Biochemist: This site on a flavin reductase like domain-containing protein from Planctomycetota mixes exposed backbone, nonpolar patches and charged side chains. How can a minibinder satisfy the polar groups while covering the greasy ones?

The target is: MQKQTDYLEAIKTKYPEQVIIAIAKDPTGRPNPITLGWAMTVSFEPPMWAIAVSEIHYTPSCIRHSKCFTIALPSADQKDAAMFFGSRSGRDIDKFAACPRHCATEPAKKIDSVLLCEAVANFECTLEKEYPAGDHIIFIGKVVSSTINTDPNRRLYTLGPGHKLGAVSAR

The starting binder is: SFPFPGSWESNDPLEYVYLLINSAIVDFEEMISDGELSGDAEEKAEELLELLEEAAELVEEIYELNQ

Structural biologist: It lays a loop along target Thr35, Gly37 and Gly86, bonding backbone to backbone, while its first helix reaches target Lys79 and Arg154. All structures and binding effects here come from computation, not experiment. Each variant mutates the parent sequence, the best binder so far.

Biochemist: What happens with Glu9 to Ala and Glu53 to Asp?

Structural biologist: Predicted binding is far weaker. Alanine cannot replace Glu9's salt bridge to target Arg91, a likely cost, since binder Glu53 has no steady contact. No reliable pose emerges to check this.

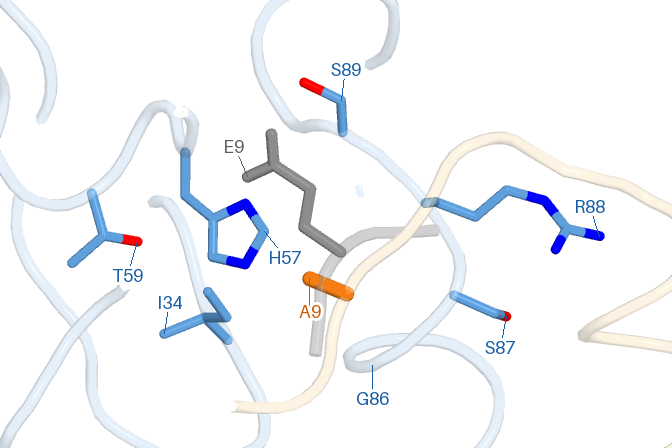
Binder Glu9 to Ala, old side chain gray and new orange, with target residues including His57 and Ser89 in blue. Each close-up shows one of several predicted models, with close polar atoms joined by dashes; the text goes by what most predictions agree on, which may be fewer bonds.

Biochemist: And Asn11 to Lys with Leu19 to Tyr?

Structural biologist: That ranks higher and becomes the parent sequence. Lys11 turns a glancing contact into a salt bridge with target Asp92. Tyr19 keeps leucine's contact with target His163, adds Met83 and Leu165, and hydrogen-bonds to Asp80, apparently suiting a nonpolar patch with a polar edge.

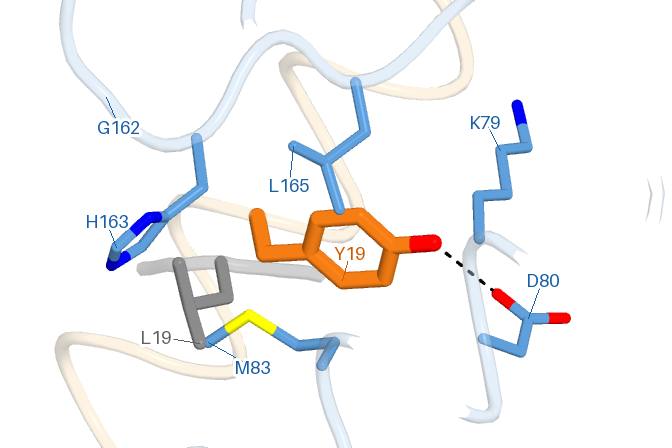
Leu19 to Tyr beside target Asp80, Met83 and His163.

Biochemist: What about Lys11 to Asn with Tyr18 to Leu?

Structural biologist: Predicted affinity rises, so both carry forward. The bridge to target Asp92 goes, suggesting it is dispensable, and Leu18 rests on target Gly162 as tyrosine does. Binder Phe4 gains contact with target Ile11 and Tyr15, which may help.

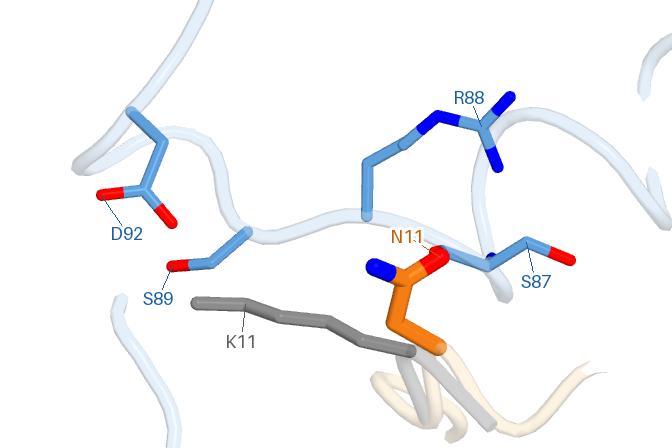
Lys11 to Asn near target Arg88 and Asp92.

Biochemist: Asn22 to Glu and Glu30 to Asn?

Structural biologist: The pair ranks far lower, with no trustworthy pose. Glutamate cannot donate Asn22's hydrogen bond to the target's Gly162 backbone, and Asn30 lacks the charge to pair with target Arg154. Either loss could matter.

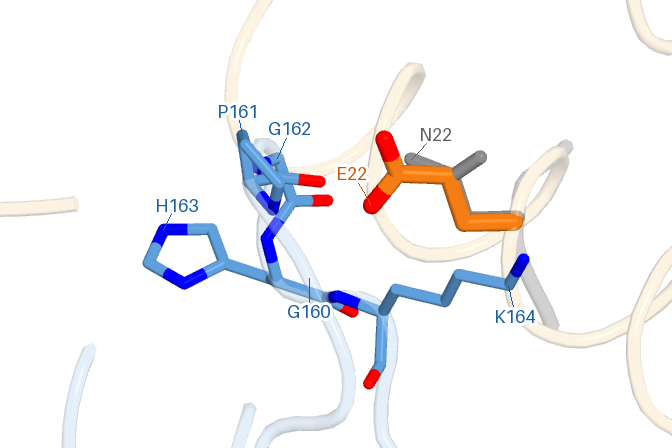
Asn22 to Glu, overlaid on the parent's pose, near target Gly162 and Lys164.

Biochemist: How do Trp8 to Gly and Ser10 to Tyr fare?

Structural biologist: Predicted affinity falls sharply. Trp8 lies against target Thr35, Gly86, His163 and Leu165, whereas glycine only grazes the site. The backbone bonds from these positions to target Thr35 and Gly86 also vanish, suggesting a loosened loop.

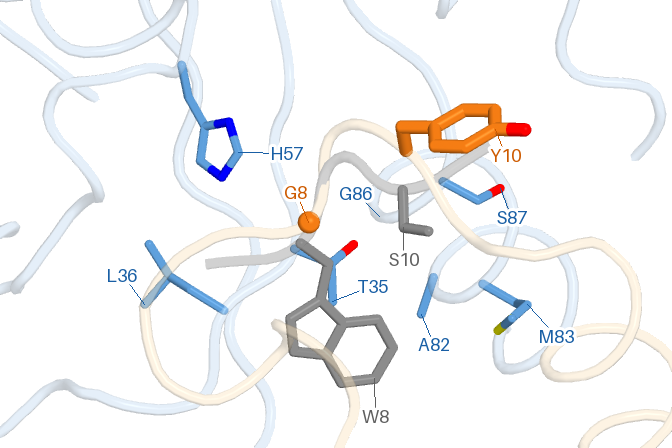
Trp8 to Gly and Ser10 to Tyr near target Thr35 and Gly86.

Biochemist: Trp8 to Gln, with Glu15 to Tyr?

Structural biologist: It underperforms badly in silico. Gln8 holds no lasting contact, probably being too small and polar to replace the indole. The binder's new Tyr15 leans on target His163, replacing glutamate's hydrogen bond.

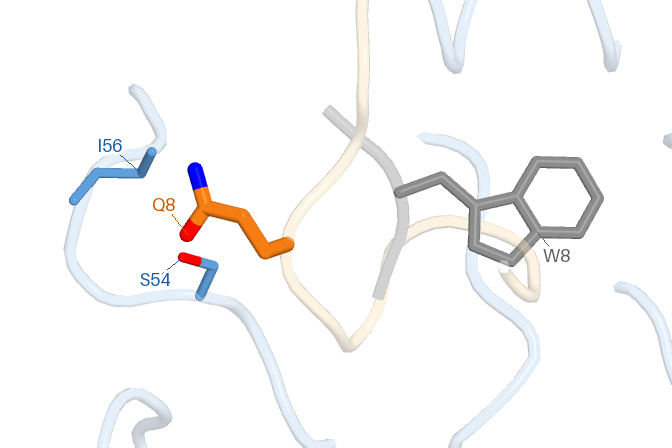
Trp8 to Gln, with the parent overlaid on the new pose, near target Ser54 and Ile56.

Biochemist: And Trp8 to Leu with Ser33 to Tyr?

Structural biologist: This scores far below the parent sequence. Leu8 keeps the backbone bond to target Thr35 and meets Met83, but loses packing against Thr35 and Leu165. Tyr33 newly reaches target Arg171. Hydrophobicity alone seems insufficient at position 8.

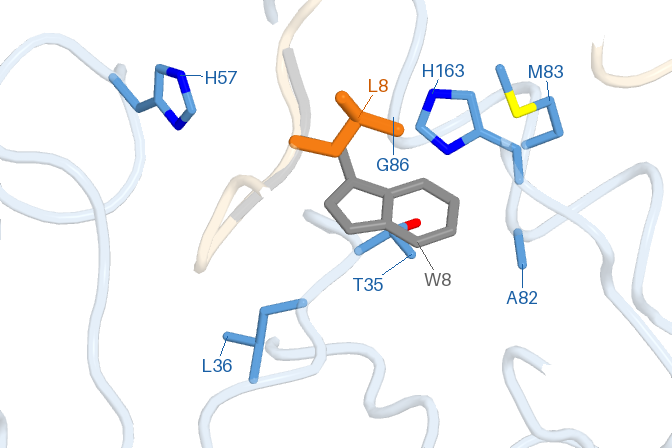
Trp8 to Leu among target Thr35, Met83 and His163.

Biochemist: What of Phe4 to Leu plus Trp8 to Phe?

Structural biologist: Predicted binding is much weaker. Phe4 touches target Ile11, Lys14, Tyr15 and Trp38, while leucine retains only Tyr15. Phe8 meets target Met83 but misses Leu165. Both smaller residues may underfill their sites.

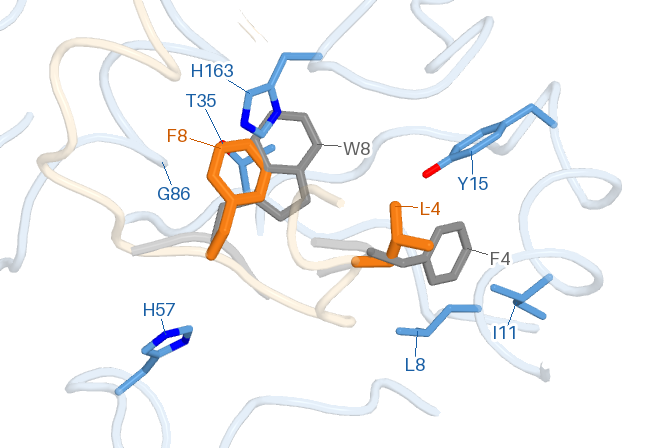
Phe4 to Leu and Trp8 to Phe with target Ile11, Tyr15 and Thr35.

Biochemist: Ser10 to Asn and Val26 to Ile?

Structural biologist: That ranks lower. Ile26 sits against target Lys164 just as valine does, so likelier causes are position 10's lost backbone bond to target Gly86 and binder Glu30's lost bridge to target Arg154.

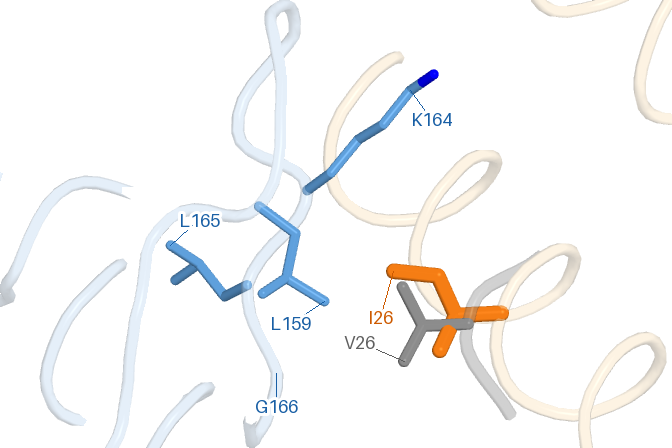
Val26 to Ile beside target Leu159 and Lys164.

Biochemist: How about Glu9 to Leu with Asn11 to Tyr?

Structural biologist: Predicted affinity falls steeply. Leucine contacts target Ile56 and His57 but gives up glutamate's bonds to Tyr58, Gly86, Ser89 and Arg91. Tyr11 settles against target Ser87, which asparagine only brushes. Packing seems a poor substitute for that polar network.

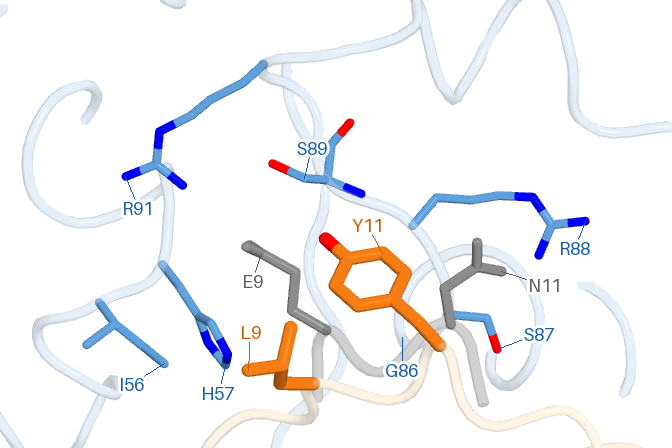
Glu9 to Leu and Asn11 to Tyr near target His57, Ser87 and Arg91.

Biochemist: Trp8 to His and Tyr19 to Asp?

Structural biologist: The variant ranks far lower and cannot be placed reliably. Histidine offers less surface than tryptophan, and aspartate would put negative charge where tyrosine bonds to target Asp80.

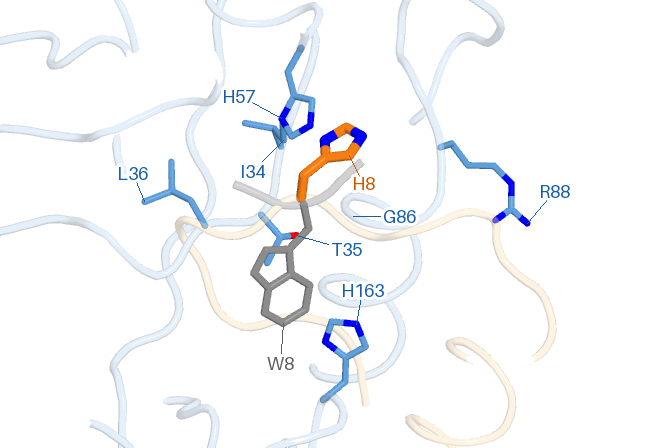
Trp8 to His, overlaid on the parent's pose, near target Thr35 and His163.

Biochemist: And Tyr19 to Asp with Glu30 to Lys?

Structural biologist: It heavily underperforms in silico. The pose is uncertain, but repulsion is plausible, as Asp19 would face target Asp80, and Lys30 would face glutamate's former partner, target Arg154.

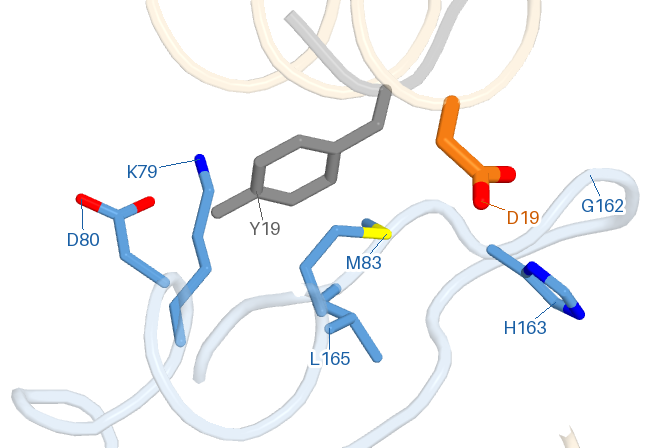
Tyr19 to Asp near target Lys79, Asp80 and Met83.

Biochemist: What follows from Trp8 to Phe and Tyr19 to Gly?

Structural biologist: Much weaker predicted binding. Phe8 preserves the backbone bond to target Thr35, but neither new residue reaches Leu165, and glycine forfeits tyrosine's bonds to target Lys79 and Asp80. The patch these rings share is probably left poorly covered.

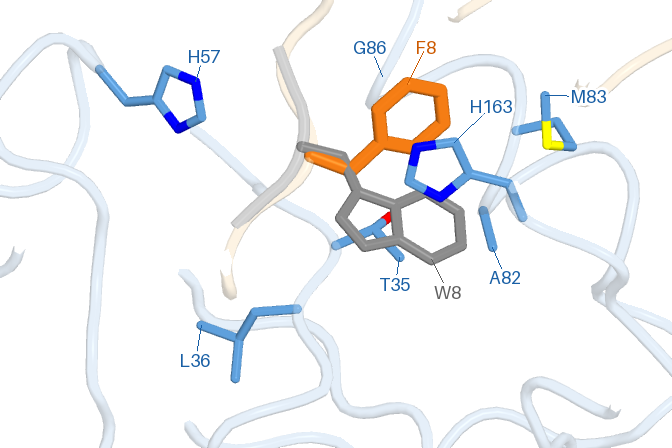
Trp8 to Phe beside target Thr35, Met83 and Gly86.

Biochemist: Phe4 to Leu with Ser7 to Asp?

Structural biologist: This scores far below the parent sequence. Leu4 keeps only target Ile11. Asp7 retains serine's hydrogen bonds and adds target His136, but lost aromatic packing or the cost of burying a charge may outweigh that.

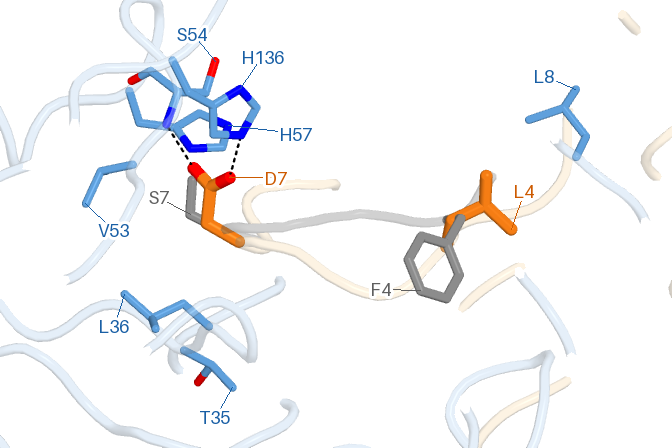
Ser7 to Asp and Phe4 to Leu with target Ser54, His57 and His136.

Biochemist: And Phe4 to Trp with Gly6 to Pro?

Structural biologist: Predicted affinity falls a long way. Trp4 loses target Lys14 and Trp38, while Pro6 keeps the backbone bond to target Gly37 and adds packing against Trp38 and His136. The contacts don't readily explain so large a drop.

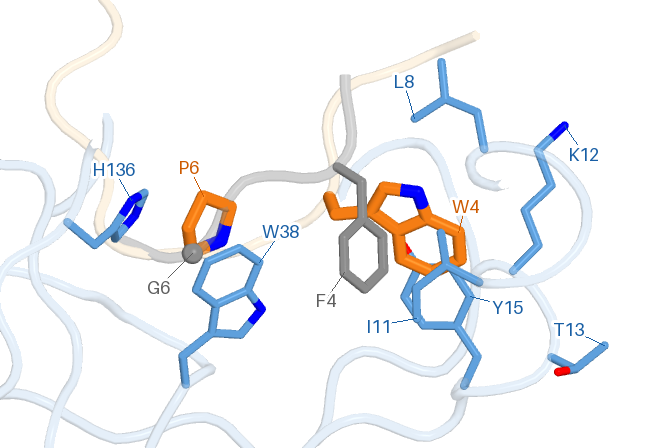
Phe4 to Trp and Gly6 to Pro near target Tyr15, Trp38 and His136.

Biochemist: Trp8 to Phe with Leu18 to Tyr?

Structural biologist: It ranks much lower. Position 18 touches target Gly162 either way, while Phe8 again trades target Leu165 for Met83. I suspect the missing indole, though neither mutation is isolated.

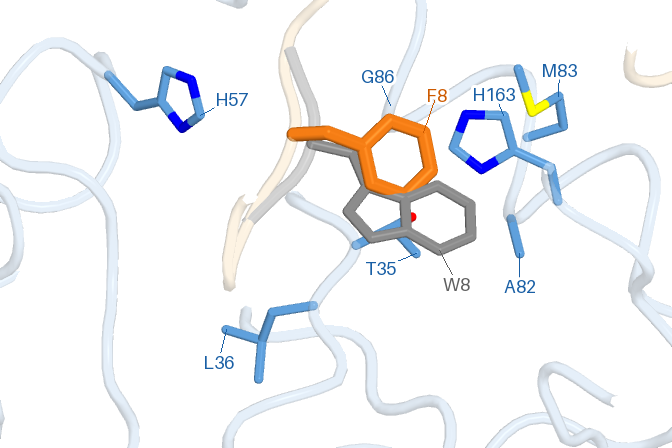
Trp8 to Phe among target Thr35, Met83 and His163.

Biochemist: What about Phe4 to Tyr and Leu18 to Met?

Structural biologist: Predicted binding is stronger, and both are kept. Tyr4 preserves phenylalanine's packing and adds hydrogen bonds to target Lys14, Glu17 and Trp38, a plausible source of the gain. Met18 stays on target Gly162, and binder Asn22 gains a bond to the target's Pro161 backbone.

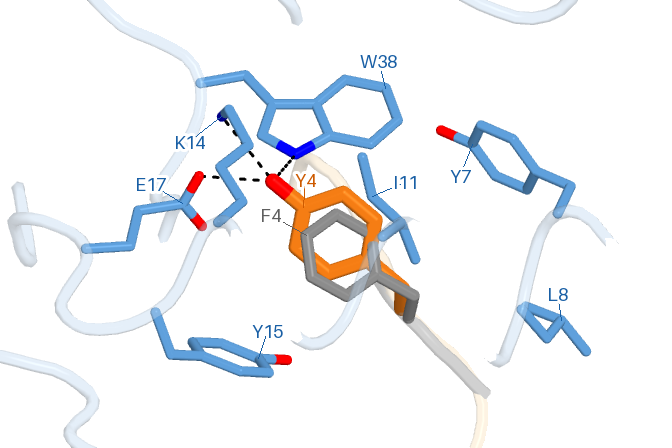
Phe4 to Tyr beside target Lys14, Glu17 and Trp38.

Biochemist: Which design comes out best overall?

Structural biologist: That one, ranking far above the start with Tyr4, Met18 and Tyr19 as its changes: SFPYPGSWESNDPLEYVMYLINSAIVDFEEMISDGELSGDAEEKAEELLELLEEAAELVEEIYELNQ

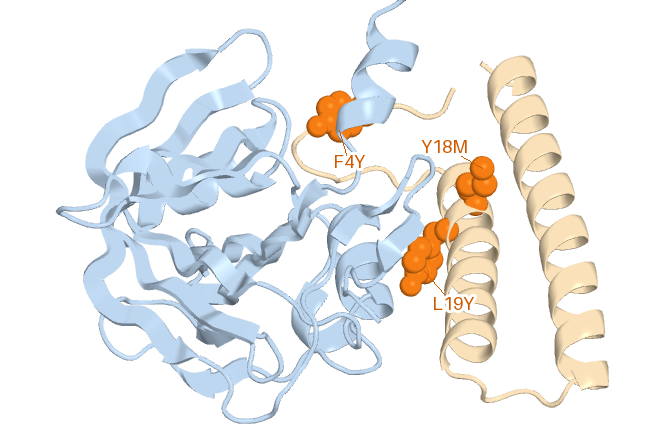
The final complex, target pale blue and binder pale orange, with side chains differing from the start as orange spheres.

Biochemist: So what does this target want from a binder?

Structural biologist: The mutations come in pairs, so individual roles are inferred. The predictions favor tyrosines at binder positions 4 and 19, where a ring can pack while its hydroxyl finds polar partners, and tryptophan at 8, spanning target Thr35 to Leu165. In the loop, they favor Glu9 facing target Arg91, with small Gly6, Ser7 and Ser10 bonding to the target's backbone.

On the helix, they favor a hydrogen-bond donor at 22 and an acid at 30, while leucine or methionine suits 18. They disfavor shrinking the aromatic anchors, stripping Glu9's carboxylate, or placing like charges opposite target Asp80 and Arg154.